# Fitting a minibinder to an acyl carrier protein

The site on this acyl carrier protein from Hymenobacter poses a problem of mixed chemistry: exposed hydrocarbon side chains lie among acidic ones. A binder must cover the greasy parts without leaving nearby charges cut off from water and short of partners.

Target sequence: MLATPSLPSGDLTRHVKHLIRRRKGVPLNRLRPTADLQAELGFDTLDLVDIILELEQHYRLTIPDEVPLRTINDFVQFLSRQQSNGSSARAA

Starting minibinder, 94 residues: SKEIEKIEEQIARKIRQLEETYEQIKELREDFYEERERIRKNAKGGAREKELEKLQKKYFKKYKKVVSIYFELQDELLDLIEELVELEEEEASQ

Predicted complex (target, then binder):
């Protein structure tokens, strides 16, 4: 398989990491995409809601409450699927 | 003009709504952390985990709702400010 230009999920990962660094002060080098946000990075439920809503505003989408979001990869996978489905715009 | 004054009144109301909602957010955060610490000190084992899970689900819904309202009010305020600027530019250009 030939190498491709940077994938959208790579950009999404970077964005989610920088958002987390800004809100929680966790250095980027500790933000492994597979790390459990609550168990390993000290997130509580309110932190998760803040991240969810900021991402919803930025990407103009809704993340259903039942979507499991334990890691950075979970956020990236959801966002990536929404962008490939073309469901990024929100009504005014 | 009367249109500008009306929009300015709407802006003032929106600012007060934002301030009130922000205070609700602060209060919810304080209540969550107080309740979480109470559970951690007074319960143990499986009962503690069950109580913490209930608390997290309760506040996930309550906190998300209030913060979502805050963002909606911000968007509405920005729309009103943009409308005011457009009207002021129109009147200045006459």
């Amino acid at each position: 398989m030939l190498a491709t230009p940077s994938l959208p999920s790579g950009d999404l990962t970077r964005h989610v990491k920088h958002l987390i660094r800004r809100r929680k002060g966790v250095p980027l080098n500790r933000l492994r995409p597979t790390a459990d946000l609550q168990a390993e990075l000290g997130f509580d439920t309110l932190d998760l809601v803040d991240i969810i809503l900021e991402l919803e505003q930025h990407y103009r989408l809704t993340i259903p409450d039942e979507v499991p979001l334990r890691t950075i990869n979970d956020f990236v996978q959801f966002l990536s699927r929404q962008q490939s489905n073309g469901s990024s715009a929100r009504a005014a | 003009s009367k249109e500008i004054e009306k929009i300015e009144e709407q802006i003032a109301r929106k600012i007060r709504q934002l301030e009130e909602t922000y205070e609700q957010i602060k209060e919810l955060r304080e209540d969550f952390y107080e309740e979480r610490e109470r559970i951690r000190k007074n319960a143990k084992g499986g009962a503690r985990e069950k109580e913490l899970e209930k608390l997290q689900k309760k506040y996930f819904k309550k906190y998300k709702k209030v913060v979502s309202i805050y963002f909606e009010l911000q968007d509405e305020l920005l729309d009103l400010i943009e409308e005011l600027v457009e009207l002021e530019e129109e009147e200045a250009s006459q």

All structures and changes in binding here are computer predictions, not measurements. Each design is built from and compared with the current lead, initially the starting minibinder. Replacements are always in the binder.

## Design 1

What does Phe32→Tyr + Asp75→Phe do, with one replacement in each of the binder's first two helices?

The design comes out behind in the prediction. Phe32 lies against the target's Asp44 and Leu46, while Tyr32 keeps only Leu46. Phe75 rests on the target's Gln57, which Asp75 only grazes. Either replacement could be responsible.

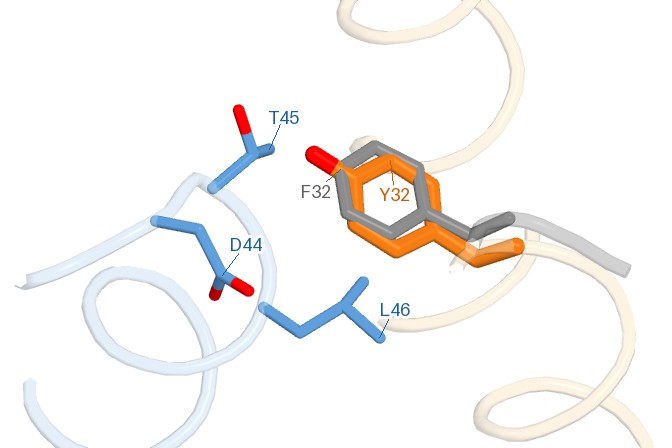
Phe32→Tyr near the target's Asp44, Thr45 and Leu46; close-ups show the old side chain gray, the new one orange and target residues blue. Each close-up shows one of several predicted models, with close polar atoms joined by dashes; the text goes by what most predictions agree on, which may be fewer bonds.

## Design 2

How does Phe71→Tyr, in helix 2, fare?

It comes out ahead in the prediction and becomes the current lead. The ring still covers the target's Leu53 and Gln57, and its hydroxyl adds a hydrogen bond to the target's Arg23. The binder's Asp75 also gains a salt bridge to the target's Arg60. Adding polar contacts while preserving the packing probably explains the gain.

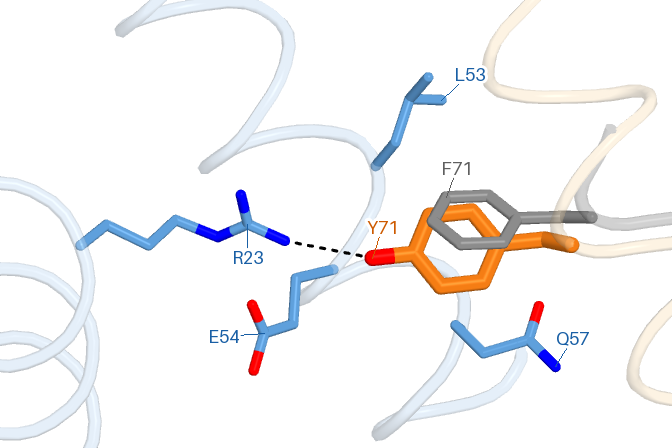
Phe71→Tyr with the target's Arg23, Leu53, Glu54 and Gln57.

## Design 3

What happens with Phe32→Tyr alone?

The prediction puts it behind the current lead. Again the ring keeps the target's Leu46 and loses Asp44. The hydroxyl itself is evidently unfavorable here, perhaps because it finds no target partner.

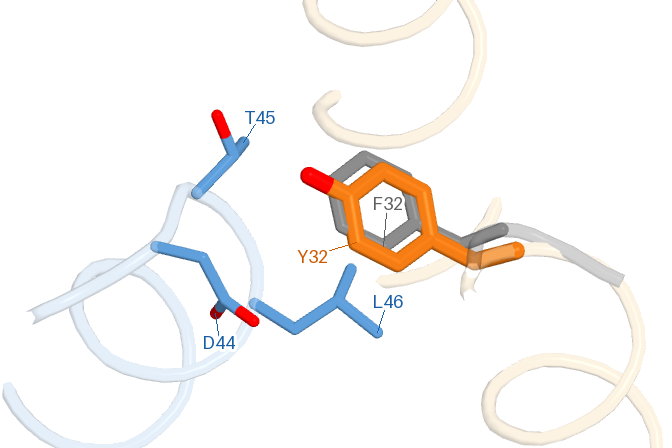
Phe32→Tyr with the target's Asp44, Thr45 and Leu46.

## Design 4

What follows from Tyr33→Ile, next door in helix 1?

This design comes out far behind, with no reliable predicted placement. Tyr33 hydrogen-bonds to the target's Asp44 and packs against both Asp44 and Leu46. Isoleucine is shorter and has no hydroxyl, so it probably cannot serve this acidic and greasy pair.

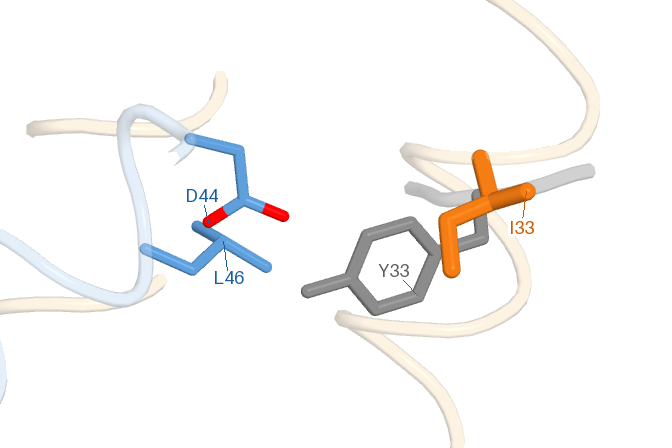
Tyr33→Ile with the target's Asp44 and Leu46.

## Design 5

How does Tyr63→Glu, in helix 2, compare?

It falls far behind in the prediction, and the binder docks differently. Tyr63 covers the target's Leu46, Val49 and Asp50 and hydrogen-bonds to Asp50, whereas Glu63 holds no lasting contact. Losing the ring and bringing a negative charge toward an aspartate probably both hurt.

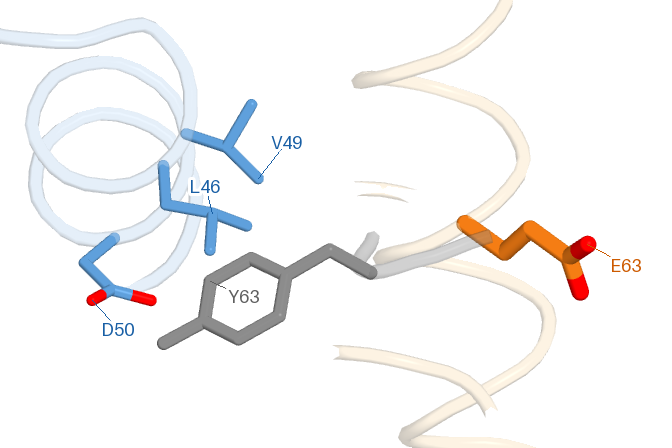
Tyr63→Glu with the target's Leu46, Val49 and Asp50.

## Design 6

What is the effect of Phe60→Pro, within helix 2?

The prediction leaves it far behind. Phe60 spans the target's Thr45, Val49, Ile52 and Asp65, but proline reaches only Thr45. The binder's Tyr33 also loses the target's Leu46, and a new salt bridge from the binder's Arg29 to the target's Asp47 does not compensate. The lost coverage is a likely cause, and proline may also distort the helix.

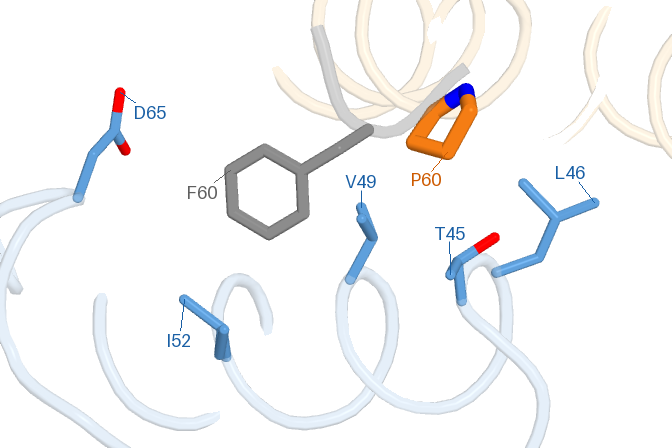
Phe60→Pro with the target's Thr45, Leu46, Val49, Ile52 and Asp65.

## Design 7

Where does Arg29→Ala + Phe32→Leu, both in helix 1, place?

It comes out far behind, and the prediction offers no dependable complex. Alanine cannot reproduce Arg29's salt bridge to the target's Asp50 and has little bulk to lay against Leu46. Leucine removes the ring beside the target's Asp44 and Leu46. This design cannot separate the two losses.

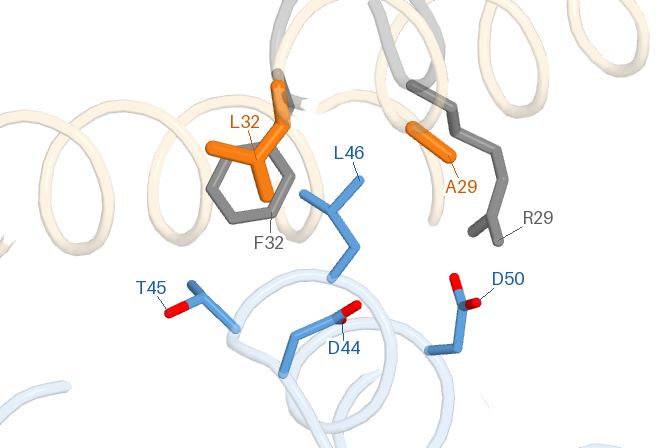
Arg29→Ala + Phe32→Leu, laid onto the earlier pose, with the target's Asp44, Thr45, Leu46 and Asp50.

## Design 8

And Phe32→Leu by itself?

This too lands far behind, its predicted position uncertain. Even with Arg29 intact, leucine cannot stand in for the ring on the target's Asp44 and Leu46. Being hydrophobic is apparently not enough.

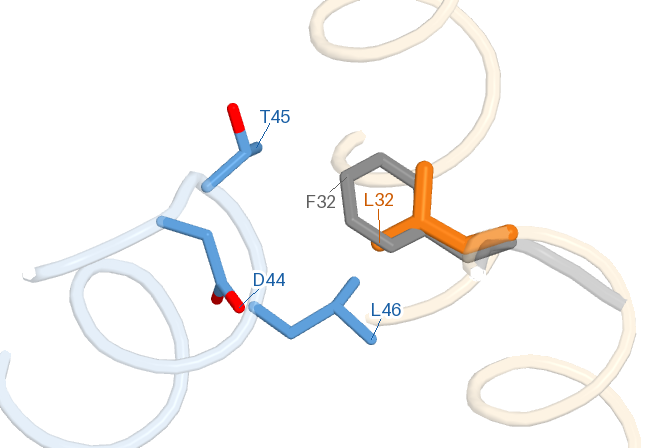
Phe32→Leu, laid onto the earlier pose, with the target's Asp44, Thr45 and Leu46.

## Design 9

What about Phe32→Ile, which branches closer to the backbone?

The design trails far behind in the prediction, again without a trustworthy arrangement. Two aliphatic shapes fare much worse than tyrosine, suggesting that the target's Asp44 and Leu46 suit a broad, flat ring.

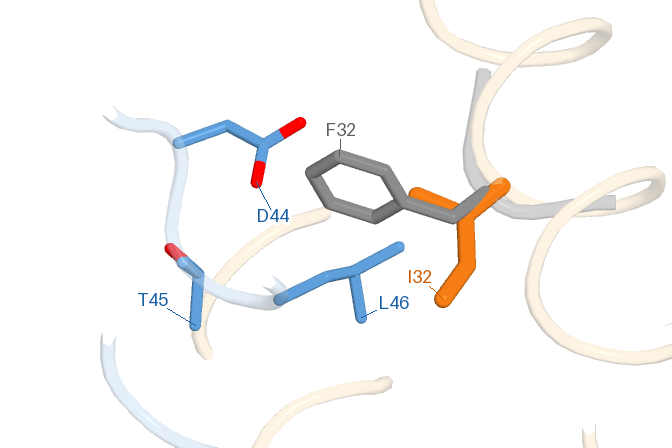
Phe32→Ile with the target's Asp44, Thr45 and Leu46.

## Design 10

How does Phe32→Tyr + Glu51→Lys, adding a charge reversal in helix 2, turn out?

It comes out behind in the prediction. Position 51 makes no persistent target contact with either side chain. This time Tyr32 touches both Asp44 and Leu46 of the target, so losing Asp44 cannot fully explain tyrosine's showing. The contacts leave its cost unexplained.

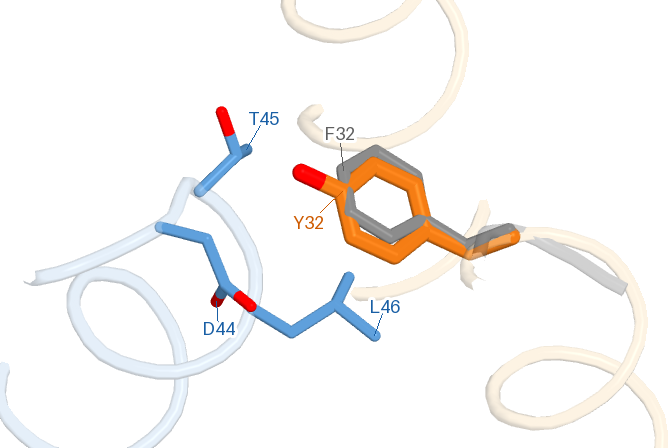
Phe32→Tyr with the target's Asp44, Thr45 and Leu46.

## Design 11

What does Gln56→Glu + Phe60→Leu do in helix 2?

The pair ends up far behind in the prediction. Glu56 trades packing on the target's Thr45 for a hydrogen bond to it, while Leu60 keeps Thr45 and Val49 but misses Ile52 and Asp65. The binder's Phe32 loses the target's Asp44, and its Tyr71 picks up the target's Glu54. The shorter reach at position 60 is the likelier cause, though it is not isolated.

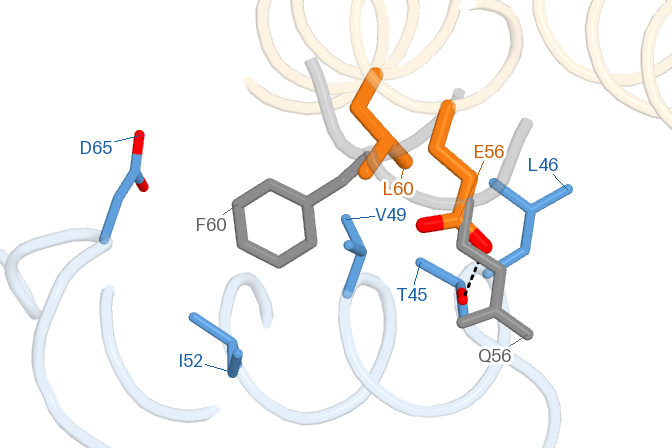
Gln56→Glu + Phe60→Leu with the target's Thr45, Leu46, Val49, Ile52 and Asp65.

## Design 12

What comes of Arg29→Tyr + Arg36→His, exchanging two helix 1 arginines for rings?

The predicted result is far behind, with a different binding orientation. Arg29 and Arg36 form salt bridges to the target's Asp50 and Asp44 respectively, and neither ring keeps a stable contact. The acids probably favor long, positive partners, but the share of each replacement is unknown.

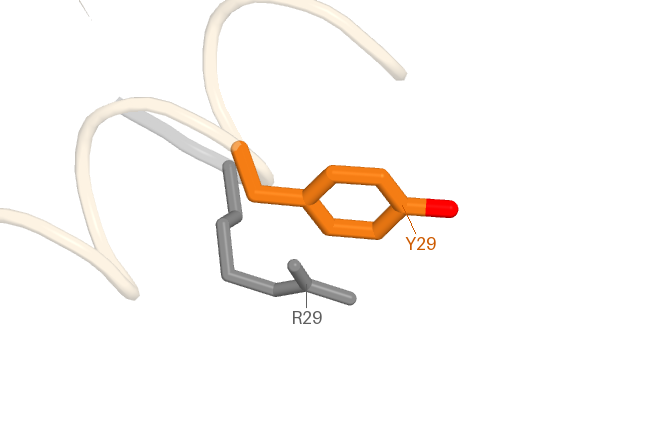
Arg29→Tyr, with the old binder laid onto the new pose and no target residue near enough to draw.

## Design 13

How does Asp75→Phe perform alone?

It comes out about level in the prediction and is not kept. Asp75 hydrogen-bonds to the target's Gln57 and pairs with its Arg60, while Phe75 simply packs on Gln57. The two kinds of contact appear to be worth about the same.

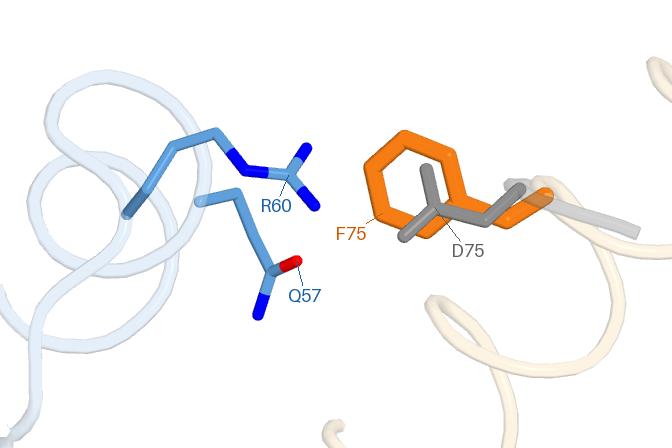
Asp75→Phe with the target's Gln57 and Arg60.

## Design 14

What about Gln56→Asp + Asp75→Phe, both in helix 2?

This design comes out ahead in the prediction, and both replacements join the current lead. Asp56 keeps the packing on the target's Thr45 and adds a hydrogen bond to it. Phe75 again exchanges polar contacts for packing on the target's Gln57. Since that exchange alone is neutral, the gain points to Asp56, though the two may cooperate.

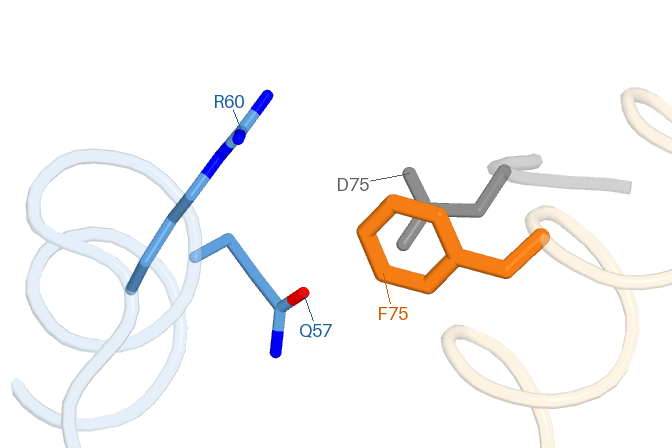
Asp75→Phe with the target's Gln57 and Arg60.

## Design 15

Where does Tyr59→Phe + Glu72→Arg, also in helix 2, stand?

The prediction has it roughly even, so the current lead stays. Either ring at position 59 only brushes the target's Leu46, and position 72 has no regular target contact. Both seem peripheral.

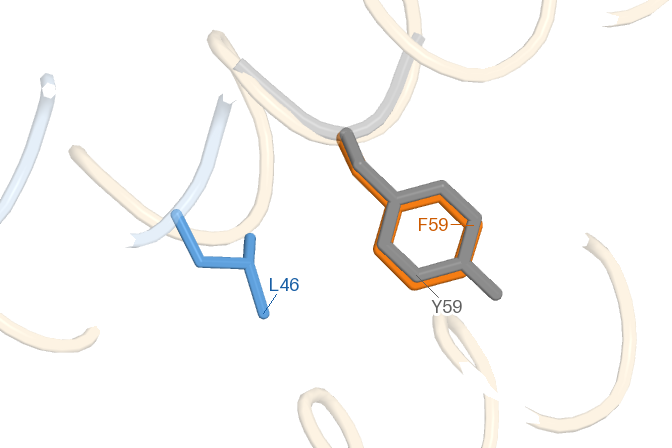
Tyr59→Phe with the target's Leu46.

## Design 16

How does Phe60→Ile + Phe75→Asn compare?

It drops far behind in the prediction. Ile60 retains the target's Thr45 and Val49 but loses Ile52 and Asp65, while Asn75 hydrogen-bonds to the target's Gln57. The binder's Arg29 and Tyr33 lose the target's Leu46, and its Lys64 loses a hydrogen bond to the target's Ile63 backbone. Position 60 is the main suspect, since every smaller residue tried there accompanies a large setback.

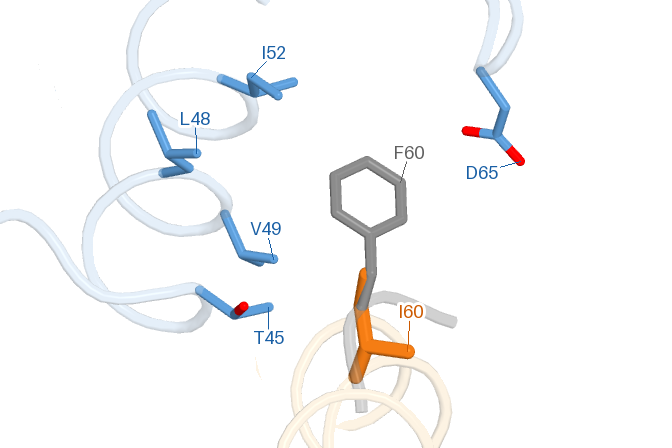
Phe60→Ile with the target's Thr45, Leu48, Val49, Ile52 and Asp65.

## Design 17

What does Asp31→Glu do in helix 1?

It finishes about level in the prediction and is not adopted. The charge is unchanged, and neither side chain engages the target steadily, so little effect is expected.

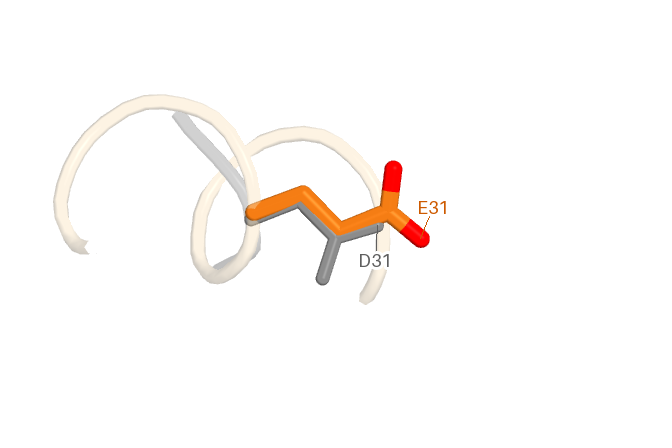
Asp31→Glu, with no target residue near enough to draw.

## Design 18

What happens when Arg29→Glu reverses a charge in helix 1?

The design comes out far behind, and the predicted docking changes. Arg29's packing on the target's Leu46 and salt bridge to Asp50 both vanish. Glutamate would probably repel Asp50, and this single replacement shows that position 29 matters in its own right.

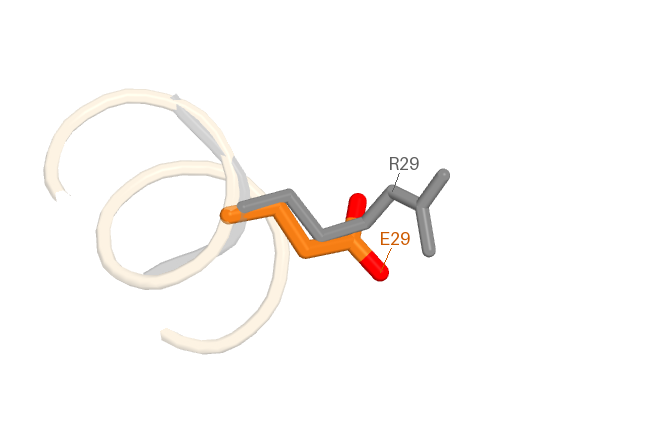
Arg29→Glu, with the old binder laid onto the new pose and no target residue near enough to draw.

## Design 19

How does Lys64→Asn + Val67→Ile, in helix 2, fare?

The prediction places it far behind, without a credible bound arrangement. Lys64 lays its chain across the target's Val49 and Leu53, hydrogen-bonds to the Ile63 backbone and pairs with Asp65. Short, neutral asparagine is unlikely to do all three. Isoleucine might also crowd the target's Leu53, where Val67 sits, so neither replacement can be singled out.

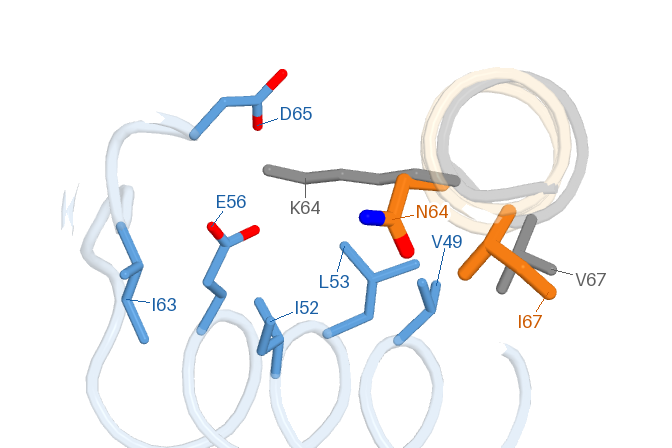
Lys64→Asn + Val67→Ile, laid onto the earlier pose, with the target's Val49, Ile52, Leu53, Glu56, Ile63 and Asp65.

## What the predictions favor

Design 14 is the best overall, carrying Gln56→Asp + Phe71→Tyr + Asp75→Phe. It comes out far ahead of the start, with a confidently predicted interface.

Final sequence: SKEIEKIEEQIARKIRQLEETYEQIKELREDFYEERERIRKNAKGGAREKELEKLDKKYFKKYKKVVSIYYELQFELLDLIEELVELEEEEASQ

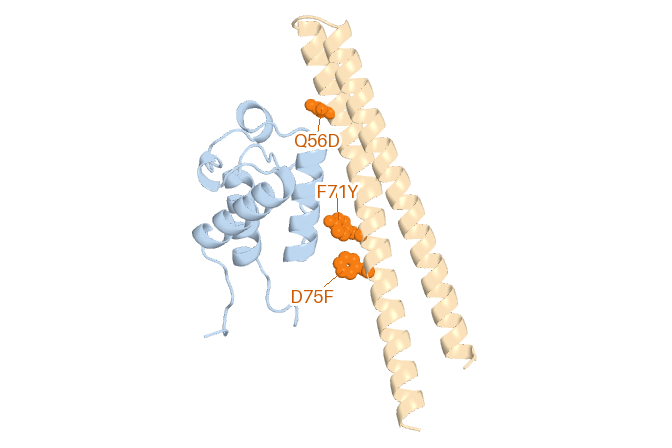
The final complex, with the target pale blue, the binder pale orange and side chains that differ from the start as orange spheres.

The predictions favor aromatic rings over the target's Leu46, Val49 and Ile52: phenylalanine at binder positions 32 and 60, and tyrosine at 33 and 63, where hydroxyls meet the target's Asp44 and Asp50. Long, positive side chains suit the acids, with the binder's Arg29 facing Asp50 and its Lys64 facing Asp65, although Lys64 is never varied alone.

At the edges, they favor a short hydrogen-bond acceptor, Asp56, beside the target's Thr45, and Tyr71 over the target's Leu53 and Gln57. Tyr71's hydrogen bond to the target's Arg23 is absent from the final model, so that explanation remains tentative. Binder position 75 accepts aspartate or phenylalanine.

The changes to avoid are shrinking the central rings, adding a hydroxyl at position 32, putting proline at position 60, and facing the target's Asp50 with a negative charge.